Client: The target is bacteriohemerythrin from Accumulibacter sp., and its site looks awkward. Greasy leucine, valine and alanine side chains sit beside an exposed tyrosine, with acidic residues around them and a serine-aspartate stretch near the end of a helix. How does one small protein satisfy all of that?

Consultant: It has to bury nonpolar surface without leaving the polar and charged groups unanswered. The binder here is an 84-residue minibinder that lays its first two helices against the site. Nothing below was measured at the bench: the structures are models, and each effect is judged by how favorably a structure predictor rates the interface. These are the two chains.

Target sequence: MELYVAGQLPEALLVGVPDIDQQHEEIFNRISLLKAQCLESGFAAVEGFADVLELFAQHFATEQMLAEEAAIDFGEHASIHQDTLRILYKALSDALAGDQDVYSLLRYAEYWFERHIGEDDRLFASALSAANGRHTSQQRRPLSSSFSAHA
Starting binder sequence: MSLREFIRTMFRFLLYLAKNKERVPGVDLQALADAFTEFVFATHKDSPEEEGEKLNKFLKLLNKYAPELEEIWEEFEEEEKKNQ

A model of the two together, with the target as the first chain:
Amino acid sequence: MELYVAGQLPEALLVGVPDIDQQHEEIFNRISLLKAQCLESGFAAVEGFADVLELFAQHFATEQMLAEEAAIDFGEHASIHQDTLRILYKALSDALAGDQDVYSLLRYAEYWFERHIGEDDRLFASALSAANGRHTSQQRRPLSSSFSAHA
Amino acid sequence: MSLREFIRTMFRFLLYLAKNKERVPGVDLQALADAFTEFVFATHKDSPEEEGEKLNKFLKLLNKYAPELEEIWEEFEEEEKKNQ
């Protein structure tokens, strides 16, 4: 699975919201660097993993802020974020205590994030684009799918 | 000391302990790490009450081990000064 090339996200991982895409790219860049460092030297990787979790938390906060500004129902998406951070912070504690392989954690975080982007963030980005269209259009229109239109 | 500086310092201290855990065999490093990461997670949730509760829990656990940690904390502090 080739997610990343030299500081650029593959086109399949772009969701079309510049601030979100930039944060996605920074996170994959950091993970790629840390995976390479783990193969060359094993220590300091735990500190690097903590940095990745901080980048996740900052990214999730950005998405929450954008959702609030656009009046998008973010409850299910936010629950995914909280559950994932809880799991990863527990994994960090295990790594701090010497009971967890950080390279495996980085691989897991990378894999999870790729899937999260393709599944959850892509839907969110579509909702943001629709909301921006309503704000730039001065026509009155009903909100077109922010509610029970599950799919 | 800012919250961010505190978190960074404690994280680095716990990492130092892990590297030297044979010197502190009576210290439950996993319990310290768990309490610390629960506190850090709480700081991301916009819940000052939960954050305070988790911090107090971590500090109580640190204080429980204070006699065992005193010497290694002083070494850690000296090492951190070299890296500044």

Client: Start with F11A. Phe11, on the binder's first helix, packs against the target's Val46, Glu47, Ala50, Leu92 and Leu96. What happens when that ring is cut back to a methyl group?

Consultant: Computed binding goes down, so Phe11 stays. Ala11 comes near only the target's Leu96, and only loosely. Alanine is probably too small to cover the nonpolar surface here.

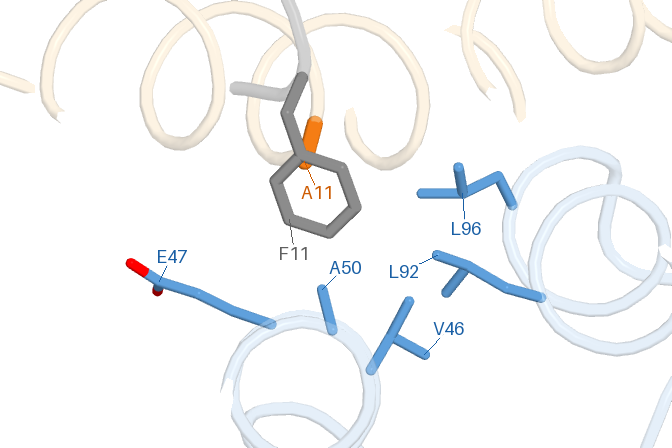
F11A on the binder, with target residues Val46, Glu47, Ala50, Leu92 and Leu96; old side chain gray, new one orange, target blue. Dashes in these pictures mark polar contacts in a single prediction; the description keeps to bonds found in a majority of the models.

Client: Next, A33T. Ala33 is on the binder's second helix, touching the target's Ser93 and Leu96. Threonine adds a little bulk and a hydroxyl. Does the site have a use for them?

Consultant: The variant ranks far higher, and Thr33 enters the working design. Its side chain hydrogen-bonds to both the side chain and the backbone of the target's Ser93, and the binder's own backbone at this position also bonds to Ser93. Thr33 still packs on Ser93 and Leu96, and now reaches Ala97. The likely reason is that threonine offers a hydrogen-bonding group to a polar residue while keeping a methyl for the greasy ones.

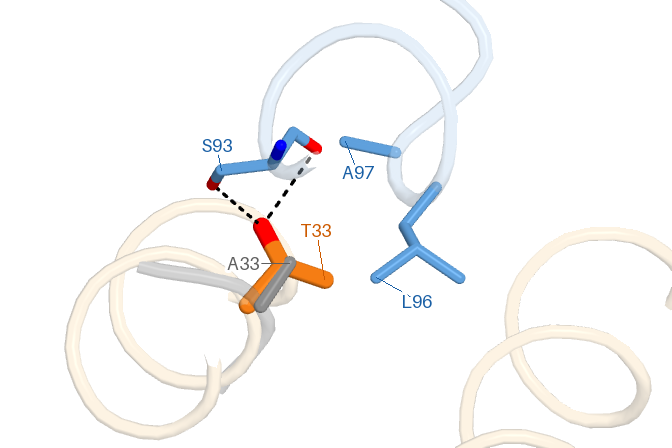
A33T on the binder, with target residues Ser93, Leu96 and Ala97.

Client: With Thr33 in place, consider V40A. Val40, further along the second helix, packs on the target's Tyr89. Alanine is also nonpolar, only smaller. Is that enough?

Consultant: This mutation is predicted to be severely damaging, and Val40 is kept. Ala40 still touches Tyr89, but the model shifts elsewhere: the binder's Phe11 no longer packs on the target's Val46 and Glu47, and Thr33 loses Ala97. A plausible reading is that alanine gives the tyrosine too little nonpolar surface.

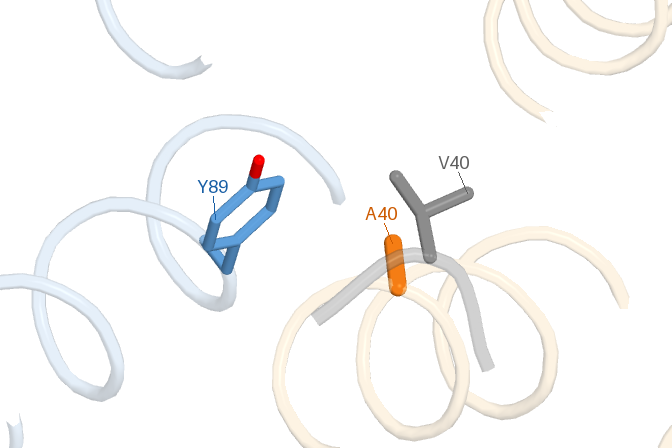
V40A on the binder, with target residue Tyr89.

Client: What about R8H? Arg8, on the first helix, only loosely approaches the target's Glu47 and Asp51. Histidine is shorter and less reliably charged.

Consultant: It is predicted to be tolerated, with computed binding about level. As there is no gain, the working design keeps Arg8. His8 stays loosely near Glu47 and no longer reaches Asp51. The original contact was slight, so there was probably little to lose.

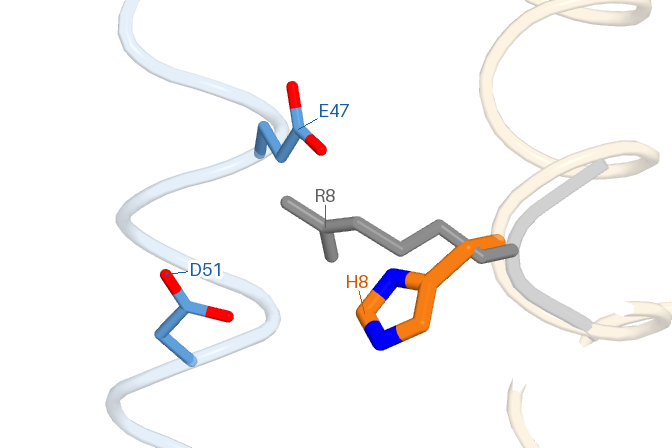
R8H on the binder, with target residues Glu47 and Asp51.

Client: Now F41Y. Phe41, next to Val40, packs on the target's Leu85, Arg86 and Tyr89. Tyrosine keeps the ring and adds a hydroxyl.

Consultant: The two rank about equally, so Phe41 remains. Tyr41 packs on Leu85 and Tyr89 but not Arg86. Nearby, the binder's Thr37 loses its packing on Tyr89, and His44 trades a hydrogen bond to the target's Glu54 for simple packing. The new hydroxyl shows no hydrogen bond to the target, which may be why it brings no benefit.

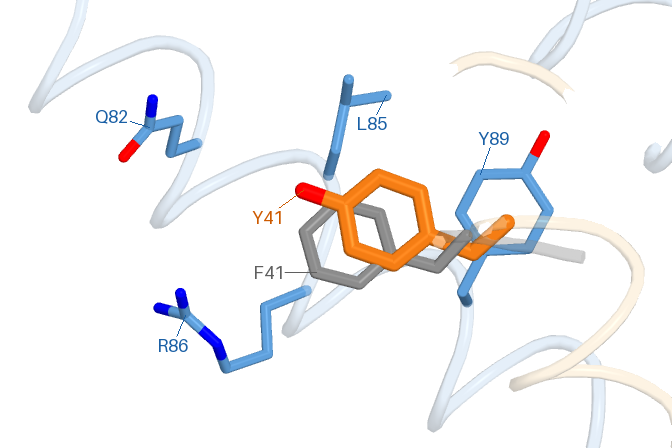
F41Y on the binder, with target residues Gln82, Leu85, Arg86 and Tyr89.

Client: At the same position, F41L gives up the aromatic ring altogether but stays nonpolar. The residue being replaced is still Phe41, with its contacts to Leu85, Arg86 and Tyr89.

Consultant: The leucine variant is predicted to bind better, and Leu41 joins Thr33 in the working design. It packs on the same three target residues as phenylalanine did, so the contacts don't explain the gain. They show only that this spot doesn't depend on an aromatic ring.

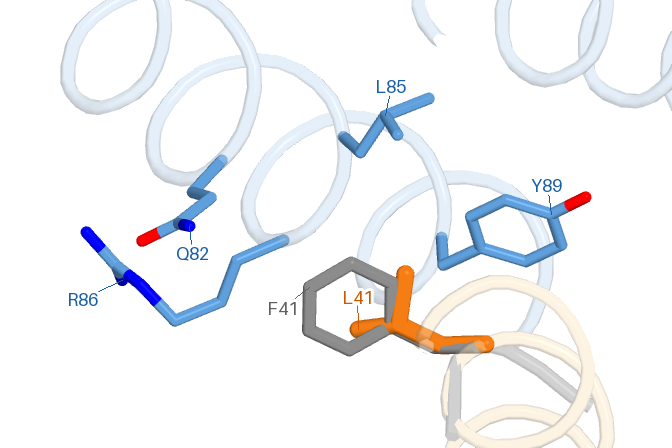
F41L on the binder, with target residues Gln82, Leu85, Arg86 and Tyr89.

Client: R12P is a different sort of change. Arg12 lies within the first helix and, in the current model, only just reaches the target's Glu47.

Consultant: Computed binding goes down sharply, and Arg12 stays. The predictor no longer places the binder with any confidence, so there are no new contacts to interpret. Proline disrupts helices, and that is the likeliest cause. The result therefore says little about the value of arginine's charge.

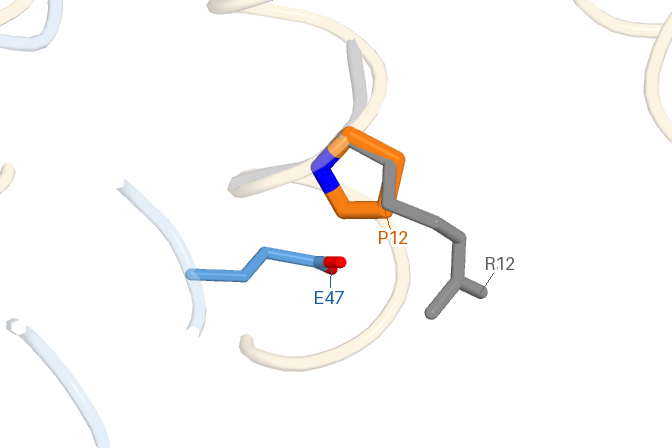
R12P on the binder, laid onto the earlier design's pose, with target residue Glu47.

Client: Can we revisit V40A, now that Leu41 sits next door? Val40 still packs on the target's Tyr89.

Consultant: The variant again ranks lower, though the drop is plain this time rather than large. Val40 is retained. Ala40 keeps touching Tyr89, while the binder's His44 loses its hydrogen bond to the target's Glu54. The same inference holds in this new setting: alanine probably covers too little of the tyrosine.

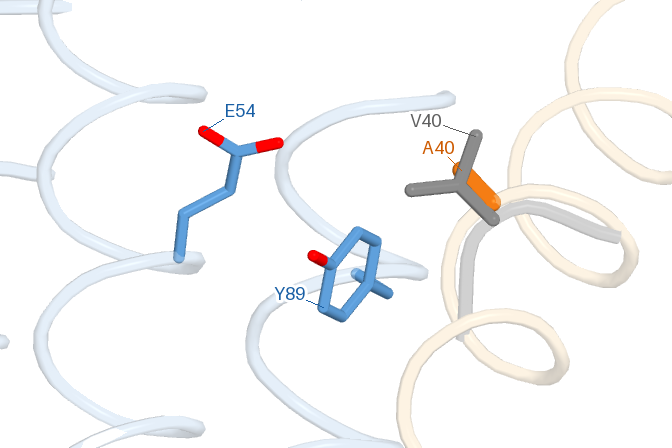
V40A on the binder in the Leu41 background, with target residues Glu54 and Tyr89.

Client: A18R puts a long, positively charged side chain near the end of the first helix. Ala18 makes only glancing contact with the target's Leu96.

Consultant: It is predicted to bind worse, so Ala18 stays. Arg18 packs on the target's Gly98, and the binder's Gln30 picks up packing on Ala97, but Lys19 loses its contact with the target's Phe43. Arg18 gains no acidic partner in the model, so its charge probably goes unrewarded.

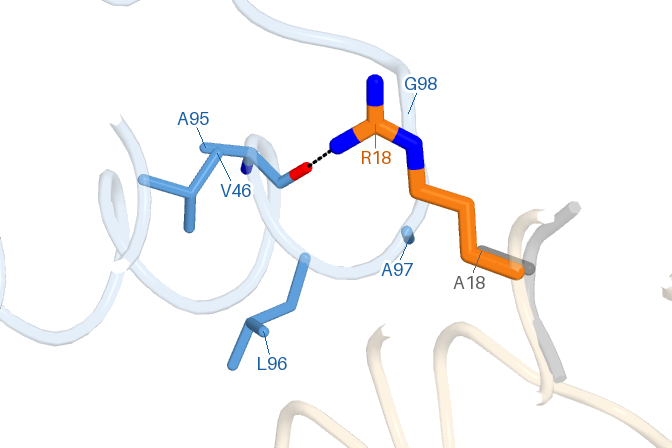
A18R on the binder, with target residues Val46, Ala95, Leu96, Ala97 and Gly98.

Client: Then F36L. Phe36, on the second helix, packs on the target's Leu96. Leucine is a nonpolar replacement here too.

Consultant: This one is predicted to be highly damaging, and Phe36 is kept. No reliable placement of the binder comes back, so the new side chain's contacts can't be read. Leucine is still greasy, so the loss probably reflects phenylalanine's larger, aromatic side chain.

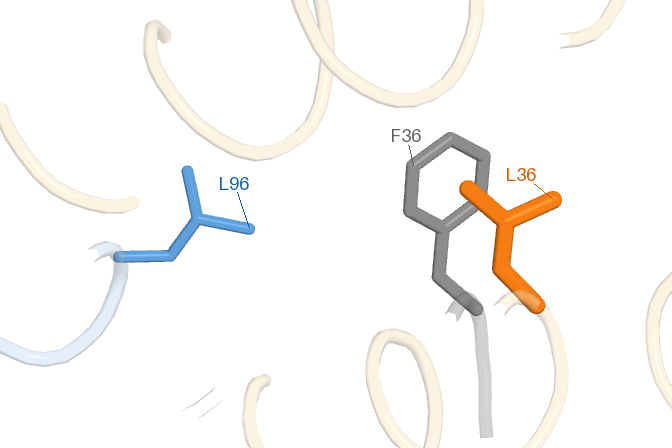
F36L on the binder, with target residue Leu96.

Client: Back to position 11 with F11V. Phe11 packs on the target's Val46, Glu47, Ala50, Leu92 and Leu96. Valine is smaller than phenylalanine but bulkier than alanine.

Consultant: Computed binding goes up, and Val11 joins Thr33 and Leu41 in the working design. Val11 itself packs only on the target's Glu47, and the neighboring Arg12 now packs there too. That is fewer contacts for residue 11, so the contact picture doesn't account for the improvement. Nor does it contradict the alanine result, since valine keeps more nonpolar bulk than alanine and was tried in a different background.

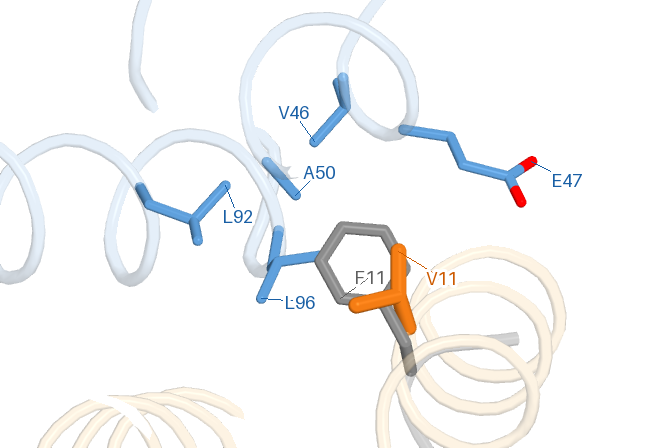
F11V on the binder, with target residues Val46, Glu47, Ala50, Leu92 and Leu96.

Client: Threonine is close to valine in size, which makes V40T a neat comparison. Val40 packs on the target's Tyr89, and the mutation mostly swaps a methyl for a hydroxyl.

Consultant: The variant ranks far lower, and Val40 stays. The binder loses its confident placement altogether. With size nearly unchanged, the added polarity is the likely problem: this position seems to need a side chain that is both nonpolar and larger than alanine.

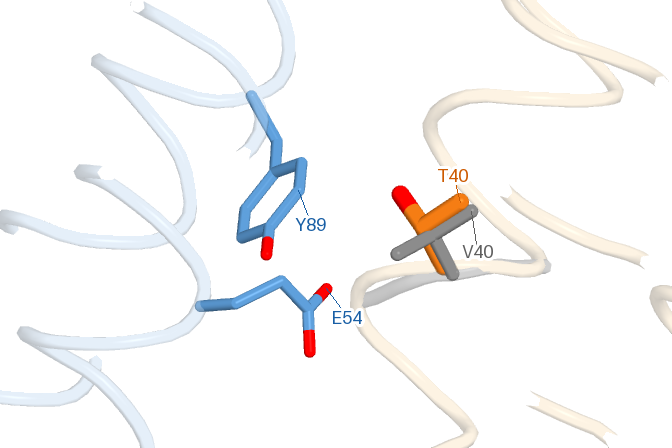
V40T on the binder, laid onto the earlier design's pose, with target residues Glu54 and Tyr89.

Client: T33N keeps a polar side chain at position 33. Thr33 currently hydrogen-bonds to the target's Ser93 and packs on Ser93, Leu96 and Ala97. Can asparagine stand in?

Consultant: It is predicted to be damaging, so Thr33 remains. Asn33 still packs on Ser93 and Leu96, but its hydrogen bonds to Ser93 and its contact with Ala97 are gone. Around it, the binder's Leu14 gains Leu96, Leu29 loses Ala97, and Gln30 loses its hydrogen bond to the target's Asp94. Polarity alone evidently isn't enough; asparagine lacks threonine's methyl, which may matter beside the alanine.

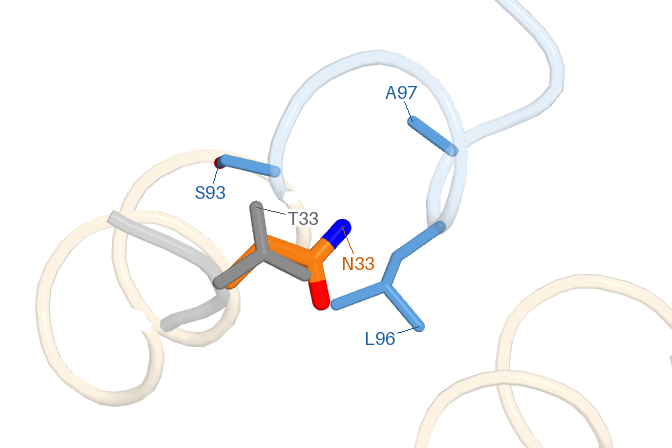
T33N on the binder, with target residues Ser93, Leu96 and Ala97.

Client: R4L goes to the start of the first helix, where Arg4 packs on the target's Glu54 and forms a salt bridge with it. Leucine would swap that charge for grease.

Consultant: Computed binding falls a long way, and Arg4 is kept. Leu4 makes no lasting contact with the target. The simplest inference is charge: leucine cannot pair with glutamate.

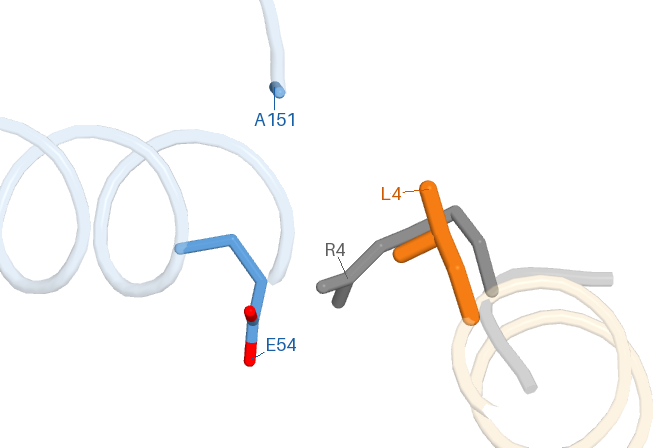
R4L on the binder, with target residues Glu54 and Ala151.

Client: A18S is a much gentler change at position 18 than arginine. Ala18 still only brushes the target's Leu96.

Consultant: It is predicted to be tolerated, at about the same level, and the working design keeps Ala18. Ser18's side chain does form a hydrogen bond to the backbone of Leu96. The extra bond brings no visible gain, perhaps because a polar side chain gives up other interactions, such as those with water, to make it.

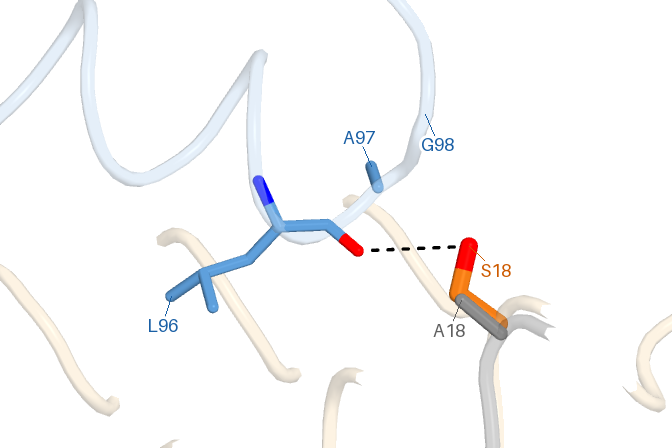
A18S on the binder, with target residues Leu96, Ala97 and Gly98.

Client: L41Q tests polarity at position 41. Leu41 packs on the target's Leu85, Arg86 and Tyr89, and glutamine is of similar length.

Consultant: The glutamine variant is predicted to bind far worse, so Leu41 stays. Gln41 packs only on Tyr89, losing Leu85 and Arg86. A polar amide is probably a poor match for this largely nonpolar contact.

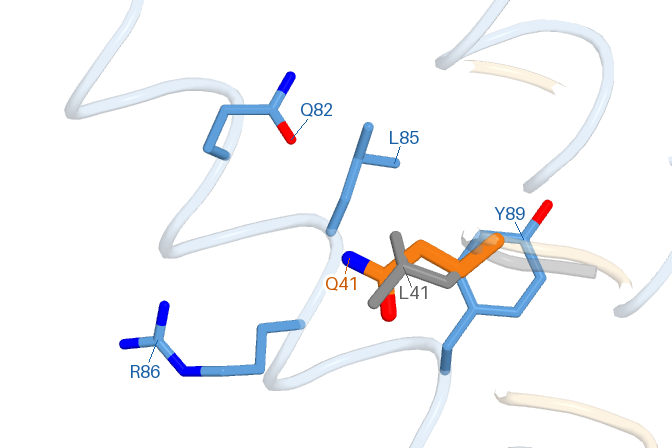
L41Q on the binder, with target residues Gln82, Leu85, Arg86 and Tyr89.

Client: And P67D, on the third helix? Pro67 makes no steady contact with the target.

Consultant: Computed binding holds about level, and Pro67 is kept. Asp67 makes no steady contact either. Being away from the interface, it has little direct way to affect it.

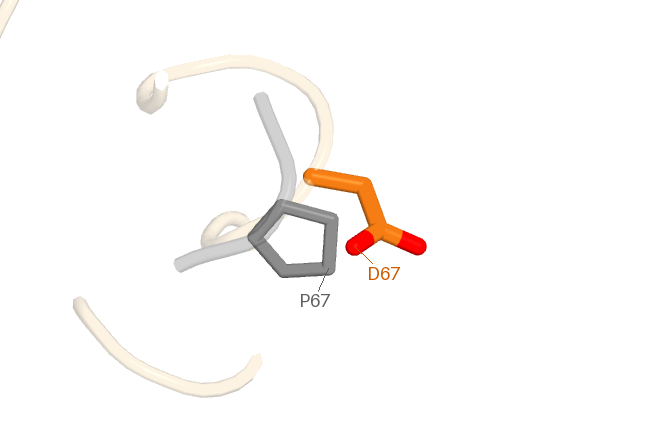
P67D on the binder's third helix, with no target residue close enough to be drawn.

Client: Where does that leave the overall best?

Consultant: It is the working design with A33T, F41L and F11V, and it ranks far higher than the starting binder. Its modelled interface is confident, though whether it binds in reality is unknown.

Final binder sequence: MSLREFIRTMVRFLLYLAKNKERVPGVDLQALTDAFTEFVLATHKDSPEEEGEKLNKFLKLLNKYAPELEEIWEEFEEEEKKNQ

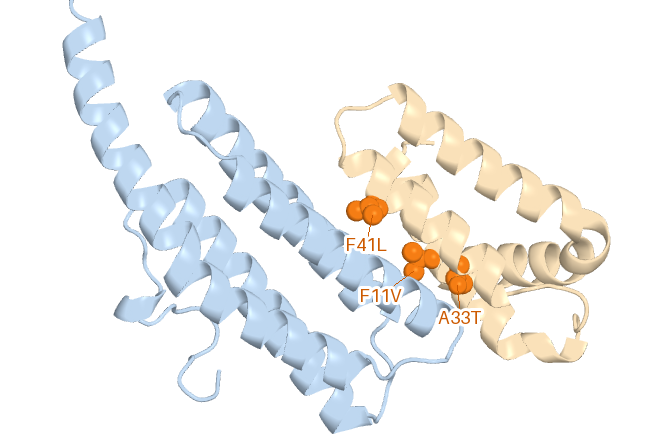
The whole final complex, target pale blue and binder pale orange, with the side chains that differ from the start shown as orange spheres.

Client: So what does this target want from a binder?

Consultant: The predictions favor a nonpolar core on the second helix. Position 40, facing the target's Tyr89, wants valine: alanine falls short in two backgrounds, and threonine does worse still. Position 41, over Leu85, Arg86 and Tyr89, wants leucine; phenylalanine and tyrosine are workable, but glutamine should be avoided. Position 36, against Leu96, favors phenylalanine over leucine.

Position 33 wants threonine, which can hydrogen-bond to Ser93 and also touch Leu96 and Ala97. Neither alanine nor asparagine matches it.

On the first helix, arginine at position 4 suits the acidic Glu54, and leucine there is costly. Arg8 seems less critical, since histidine is tolerated. Position 11 favors valine, with the caveat that alanine was tried in an earlier background and the contacts don't explain valine's advantage. Keep proline out of position 12, and keep position 18 small: alanine and serine rank alike, while arginine ranks lower.

The models also show the binder's Asp34 paired with the target's Lys90, and His44 hydrogen-bonded to Glu54 and Tyr89. No substitution tests either residue, so their importance remains open. The broad lesson is to match each patch in kind: grease around Tyr89 and Leu96, a compact hydrogen-bonding side chain at Ser93, and positive charge by Glu54.